# Substitutions in a nanobody directed at a FeoC domain protein

The target was an HTH-type FeoC domain-containing transcriptional regulator from Pseudomonadota.

Target sequence: MTPSELRDYLKQHHQASLADLAIHFNSDPQAVKAAMHTWIRKGMASETAASSGCAKGCCECKPENITVYRWLS

Starting nanobody, numbered sequentially along the chain: QVQLQESGGGLEQPGGSLRLSCATSGVLSSFSSVGWYRQAPGKQRELVATFDRRGVEVYADFVEGRFTISRDNAKNTVYLQMNGLRPEDTAVYYCHAFHYDRSRRERYNYWGQGTQVTVSS

The two are predicted to dock like this:
Amino acid sequence: MTPSELRDYLKQHHQASLADLAIHFNSDPQAVKAAMHTWIRKGMASETAASSGCAKGCCECKPENITVYRWLS
Amino acid sequence: QVQLQESGGGLEQPGGSLRLSCATSGVLSSFSSVGWYRQAPGKQRELVATFDRRGVEVYADFVEGRFTISRDNAKNTVYLQMNGLRPEDTAVYYCHAFHYDRSRRERYNYWGQGTQVTVSS
Repeated sequence: MTPSELRDYLKQHHQASLADLAIHFNSDPQAVKAAMHTWIRKGMASETAASSGCAKGCCECKPENITVYRWLS
Repeated sequence: QVQLQESGGGLEQPGGSLRLSCATSGVLSSFSSVGWYRQAPGKQRELVATFDRRGVEVYADFVEGRFTISRDNAKNTVYLQMNGLRPEDTAVYYCHAFHYDRSRRERYNYWGQGTQVTVSS
């Protein structure tokens, strides 16, 4: 997937988890994270990680499940 | 049972170059992505570069244009050309393949054994 594809998806959906993006684009979550840095550096998207500890169980604490991207414009 | 075999690591001087190779037992185009990670002592493993089935390349910010990922589909081999090496590039470099099977809703991660790259200060 390209940074532009990530932008278009987030513009349409307003926000998405790293896991959702990786599944949608059939991509390694770390590659999605690296490509999102393009928009984060420009201040056009934000990255937020839930940091409150994993109260729901071990599987939901994976970085891709707790990382959320949001389009800022 | 995918097997990944890295080669090409070694000792270099700052500013030097190395080319890493990863031979895969599977067809490269069957993976969702193939690429390289690295792990320095005491640090978490981190993405270096990867490309997807379409050939779209993604690089970590620290690469800063110094490394180039490439492939030879006929040989099922992935390469990492590393130029402008720095002491902080010292790490074990791992070949990595990723596949998401949509019908089974399963993620598959395959790792090589790693090849040591050392850049003397």

All structures were predictions, and every effect on binding was computed from them rather than measured.

## CDR2 and CDR3 at the central face

The first design made the substitution F98L in CDR3 of the starting nanobody, which served as the template. F98 rested against the target's loop residues S27 and D28 and against P29 at the start of a helix. Predicted affinity fell sharply. The variant could not be placed reliably, but the broad, flat ring probably covered this turn in a way that leucine could not.

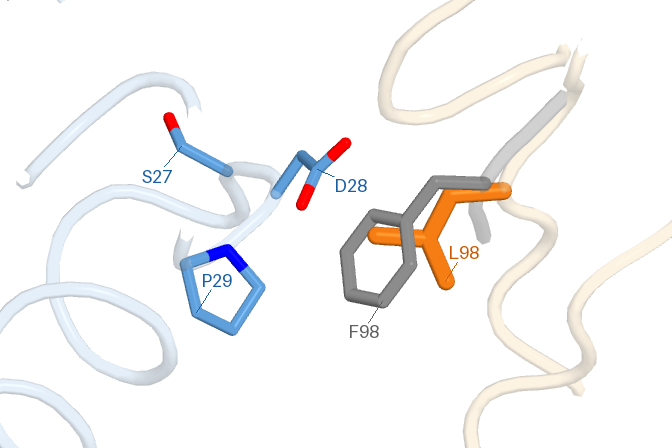
F98L laid onto the template's pose beside target S27, D28 and P29, with the old side chain gray, the new one orange and target residues blue. Each close-up shows one of several predicted models, with close polar atoms joined by dashes; the text follows the consensus of the predictions, so the two can differ.

Y59F removed a hydroxyl from a CDR2 residue that only grazed the target's A34. Predicted affinity was essentially unchanged, and the template was retained. Phenylalanine grazed A34 just as tyrosine had, suggesting that the hydroxyl contributed little.

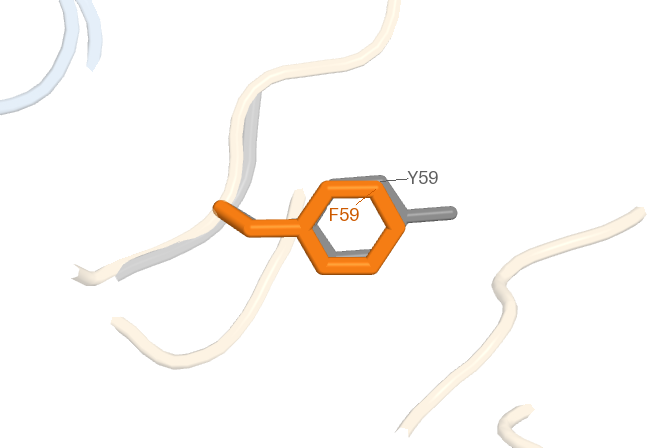
Y59F, with no target residue near enough to be drawn.

The next design combined V56I, V58I, Y100H and R102W. In CDR2, V56 lay against the target's T2 and V58 against A31 and A34; in CDR3, Y100 packed against the target's I23 and R102 hydrogen-bonded to the backbone of I23 and H24. This was expected to be a much weaker binder. No dependable complex emerged. Larger side chains may have crowded the valine sites, although the CDR3 changes could equally have been responsible.

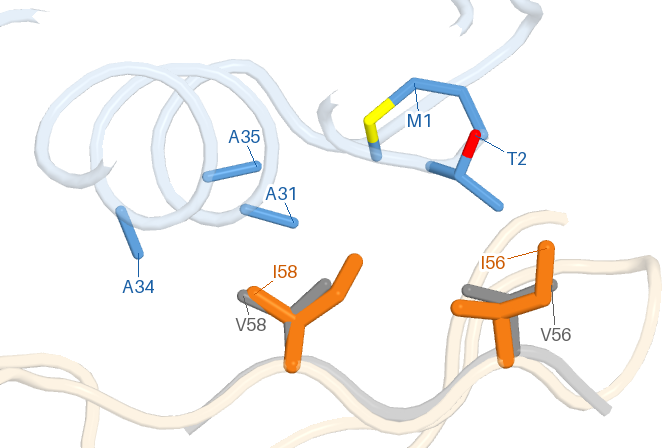
V58I and V56I with target M1, T2, A31, A34 and A35.

T50S, R53T, V56L and F98L were then introduced together. T50 packed against the target's A31 and R53 brushed N26, while V56 met T2 and F98 covered S27 to P29. Predicted affinity dropped steeply, and the binding mode became uncertain. F98L had done as much alone, so the result said little about the other three substitutions.

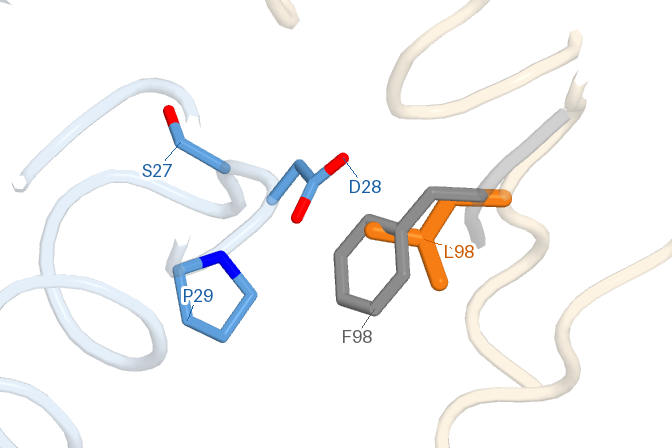
F98L superimposed on the template's pose, with target S27, D28 and P29.

## The target's N26–D28 loop and N-terminus

H96Y enlarged a CDR3 residue that had only slight contact with the target's D28. The design was expected to be a weaker binder. Tyrosine packed against D28, but the nanobody's F98 lost its contact with the target's P29. The bigger ring may have gained its place at the expense of a more useful neighbouring interaction.

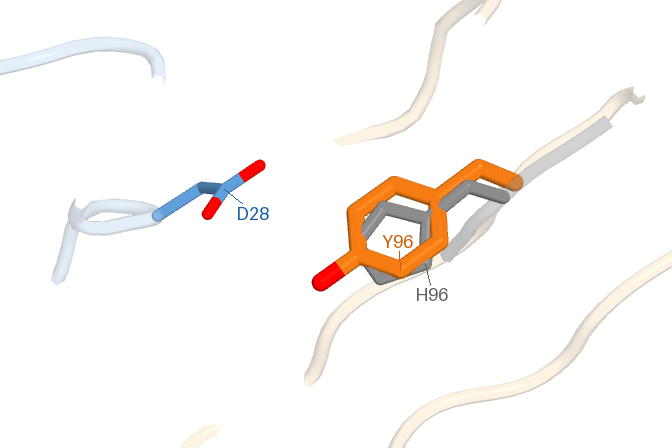
H96Y beside target D28.

In CDR1, S33R replaced a serine that also lay at the edge of contact with the target's D28. A large fall in predicted affinity followed, with no trustworthy pose. Arginine might in principle pair with an aspartate, but there was probably too little room here for so long a side chain.

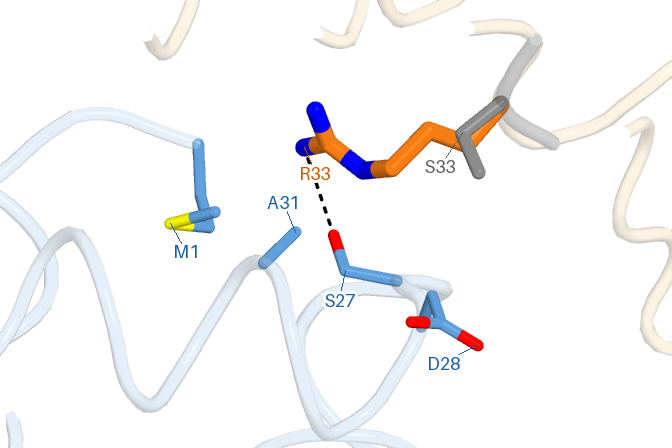
S33R with target M1, S27, D28 and A31.

The adjacent substitution, S32Y, changed a residue that both packed against and hydrogen-bonded to the target's N26. The variant was expected to bind far more weakly, and its position on the target was unresolved. Tyrosine keeps a hydroxyl but holds it much farther from the backbone, which presumably ruled out the close bond made by serine.

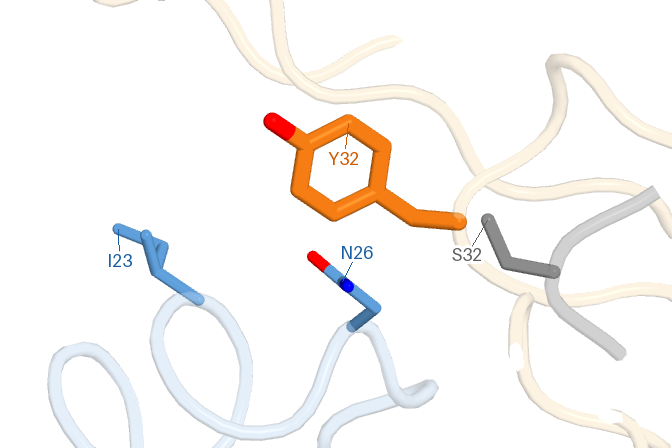
S32Y with target I23 and N26.

V56M altered only the CDR2 valine that rested on the target's T2. Predicted affinity declined greatly. Without a reliable structure the cause could only be inferred, but methionine preserves hydrophobicity, so the compact shape of valine seemed to matter.

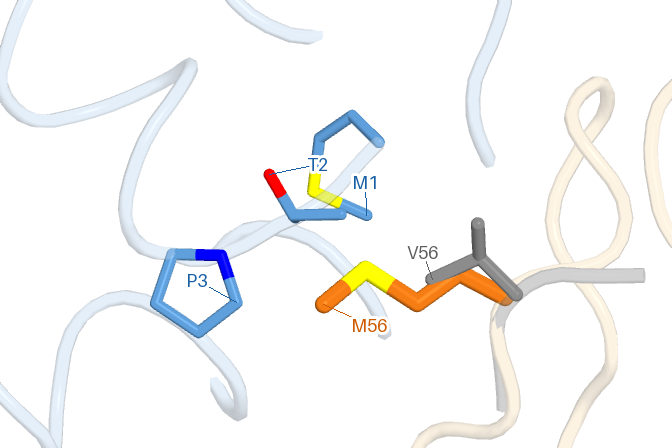
V56M laid onto the template's pose near target M1, T2 and P3.

Another design carried S33A, D52E, R54L and V56N. S33 skimmed the target's D28, D52 hydrogen-bonded to the backbone of M1, R54 formed a salt bridge with E5, and V56 packed against T2. The expected result was a much weaker binder, for which no convincing complex was found. Leucine could not have kept the salt bridge, and the whole grip on the target's N-terminus was altered at once, so no single cause could be assigned.

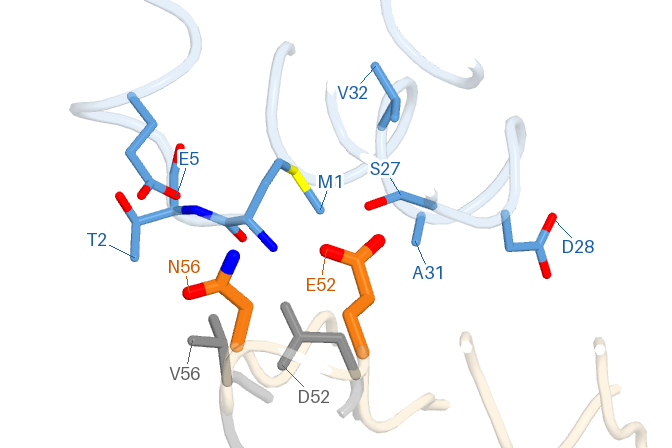
D52E and V56N on the template's pose, with target M1, T2, E5, S27, D28, A31 and V32.

S32L, Y59P, F98E and R102K came next. The original residues respectively bonded to the target's N26, grazed A34, covered S27 to P29, and bonded to the backbone of I23 and H24. Predicted affinity again fell heavily, leaving the pose undetermined. Plausible contributors included the loss of the serine hydroxyl and the placement of a glutamate near the target's negatively charged D28.

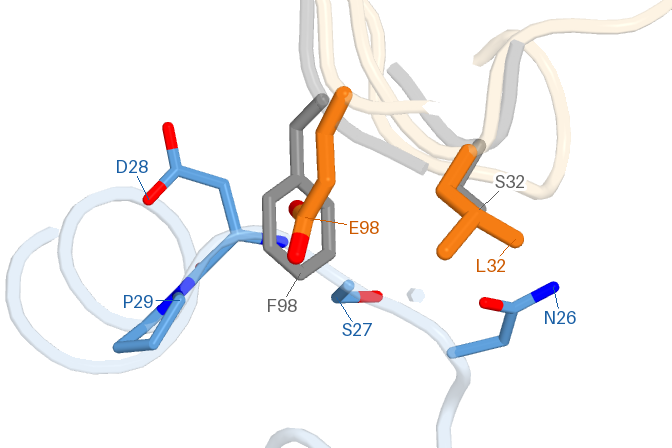
F98E and S32L overlaid on the template's pose, with target N26, S27, D28 and P29.

The following design joined S32N, V56L, Y59L and R107G. S32 bonded to the target's N26 and V56 packed against T2, whereas Y59 only grazed A34 and R107, in CDR3, lightly touched A19, I23, P29 and E64. It was expected to be a far weaker binder and could not be positioned with confidence. Enlarging the closely fitted residues at 32 and 56 was a possible cause, though neither change was isolated here.

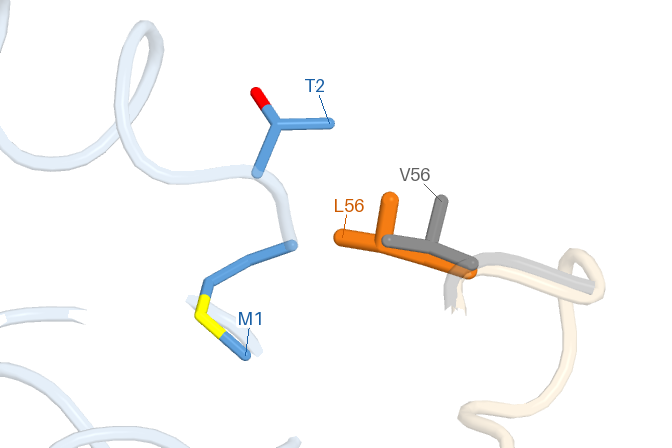
V56L placed on the template's pose beside target M1 and T2.

## The helix end at A22–I23 and the surrounding contacts

Y100Q exchanged the CDR3 tyrosine that packed against the target's I23 for a glutamine. Predicted affinity rose, and this design became the template. Q100 kept the packing against I23 and added hydrogen bonds to the target's N26 and to the backbone of A22 and I23. Carbonyls at the end of a helix lack their usual partners, and a flexible amide was probably better able to reach them than a rigid ring.

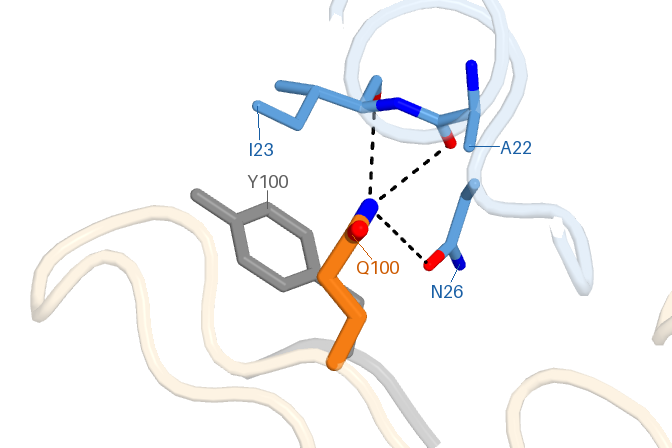
Y100Q with target A22, I23 and N26.

On the new template, V56L was tested alone at the contact with the target's T2. Predicted affinity dropped a long way, and no reliable pose remained. Like methionine, leucine is longer than valine and lacks its branch next to the backbone, which supported the idea of a tight site.

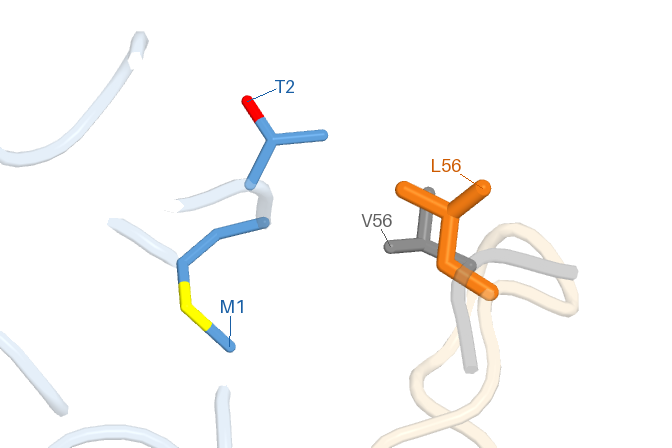
V56L beside target M1 and T2.

Q100R replaced the glutamine that bonded to the target's A22, I23 and N26. This design was expected to be a much weaker binder, and its complex was poorly defined. Arginine also donates hydrogen bonds, but it is longer, charged and a poor acceptor, so it probably could not reproduce the arrangement of the amide.

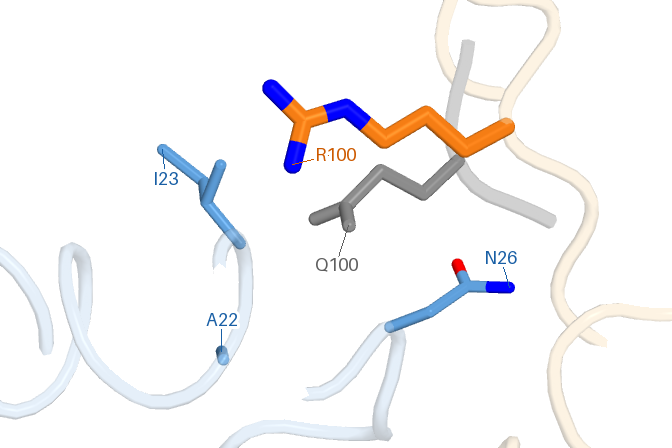
Q100R laid onto the template's pose, with target A22, I23 and N26.

H96F, F98S, Q100Y and R107V were then combined in CDR3. H96 brushed the target's D28, F98 covered S27 to P29, Q100 bonded to A22, I23 and N26, and R107 formed a salt bridge with E64 in this template. Predicted affinity fell markedly, and no credible pose was obtained. Giving up both the ring at 98 and the amide at 100 was a likely explanation, although the four effects could not be separated.

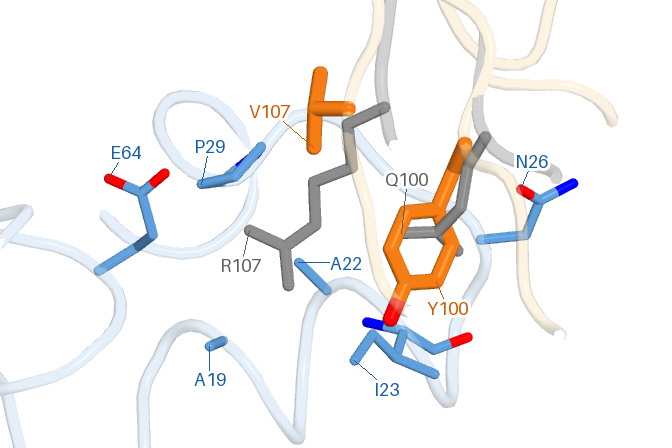
Q100Y and R107V on the template's pose, with target A19, A22, I23, N26, P29 and E64.

D52N neutralised the CDR2 aspartate that hydrogen-bonded to the backbone of the target's M1. Despite the similar shape, the variant was expected to bind much more weakly. N52 made only marginal contact with M1, and the nanobody's R102 lost its bond to the backbone of the target's H24. The carboxylate was probably the better partner for the positively charged N-terminus, and may have helped to orient the whole nanobody.

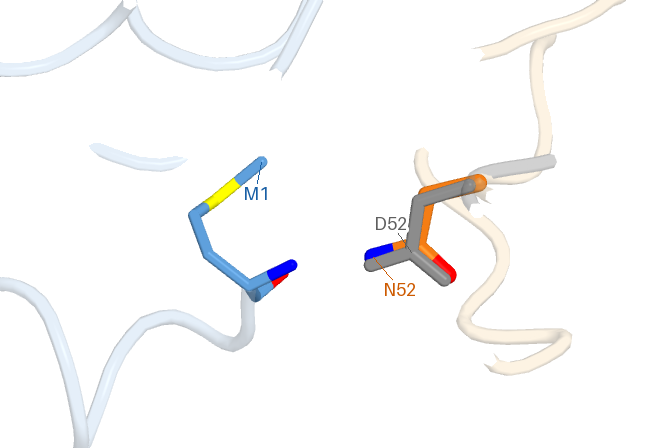
D52N beside target M1.

The next design introduced S30G in CDR1 and R102I, S103A and R107E in CDR3. Neither serine had a steady contact with the target; R102 bonded to the backbone of its I23 and H24 and packed against N26, and R107 paired with E64. Predicted affinity rose, and all four substitutions passed into the template. I102 packed against the target's I23, and the nanobody's S33 gained a hydrogen bond to the backbone of D28. However, the bonds of R102 were gone and E107 sat near the like-charged E64. Hydrophobic packing may have outweighed these costs, but the contacts did not fully explain the gain, and no one substitution could be credited.

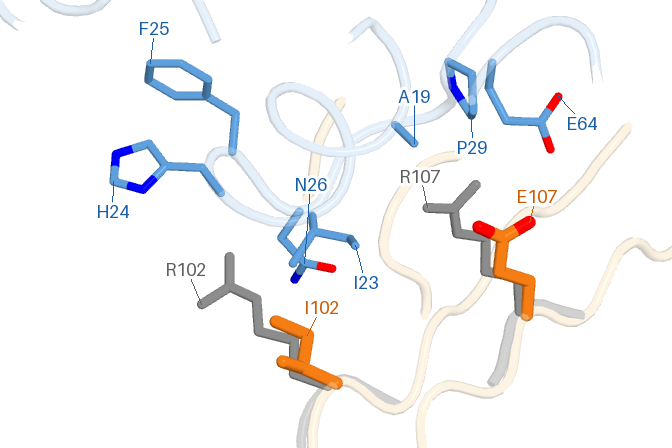
R102I and R107E with target A19, I23, H24, F25, N26, P29 and E64.

H96F was applied to this template, in which H96 hydrogen-bonded to the target's D28. The design was expected to be a far weaker binder. Phenylalanine packed against D28 but could not bond to it, and the nanobody's T50 lost contact with the target's A31. As with tyrosine, a larger ring seemed to disturb neighbouring contacts, and the template was kept.

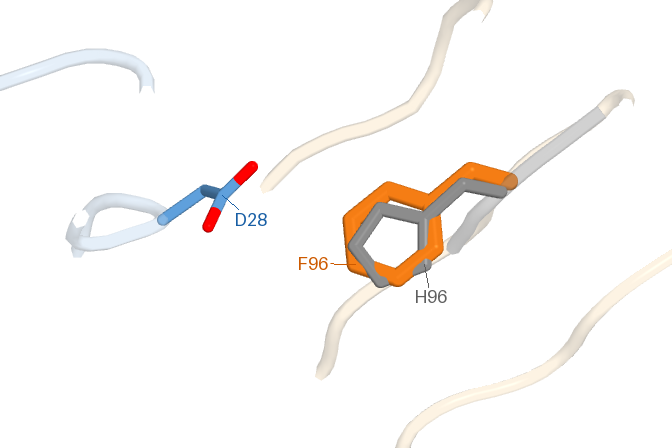
H96F beside target D28.

## The resulting interface

The best design carried S30G, Y100Q, R102I, S103A and R107E. Its predicted affinity was far above that of the starting nanobody, although the modelled interface was only moderately confident.

Its sequence was: QVQLQESGGGLEQPGGSLRLSCATSGVLSGFSSVGWYRQAPGKQRELVATFDRRGVEVYADFVEGRFTISRDNAKNTVYLQMNGLRPEDTAVYYCHAFHQDIARREEYNYWGQGTQVTVSS

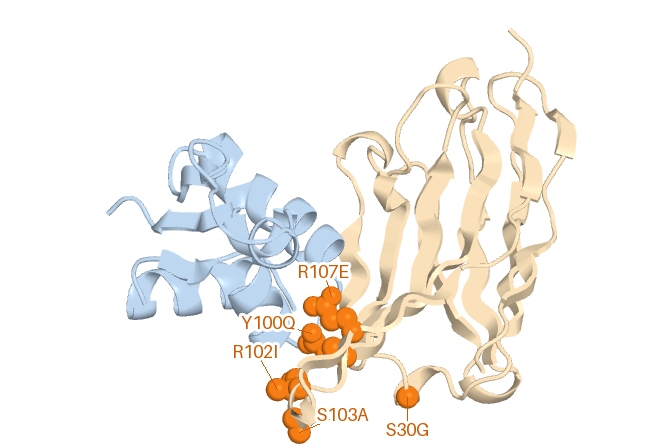
The whole final complex, with the target pale blue, the nanobody pale orange and side chains that differ from the start as orange spheres.

The predictions favored closely fitted partners around the target's N26 to P29: a small hydroxyl at nanobody position 32 for N26, a small residue at 33 and histidine at 96 for D28, and phenylalanine at 98 across the turn. At the target's N-terminus they favored aspartate at 52 for M1 and compact valine at 56 for T2, with R54 pairing with E5. At the A22–I23 helix end, glutamine at 100 was preferred to tyrosine or arginine, while isoleucine at 102 was supported only as part of a combination.

Along the target's helix from Q30 to R41, the nanobody's L47, T50 and V58 supplied packing and D61 bonded to H37 and R41, while Y37 bridged the target's D28 and Q30; none of these was varied alone. The hydroxyl of Y59 and the salt bridge from R107 appeared dispensable. The predictions argued against added bulk at 32, 33, 56 and 96, loss of the ring at 98, and loss of the negative charge at 52.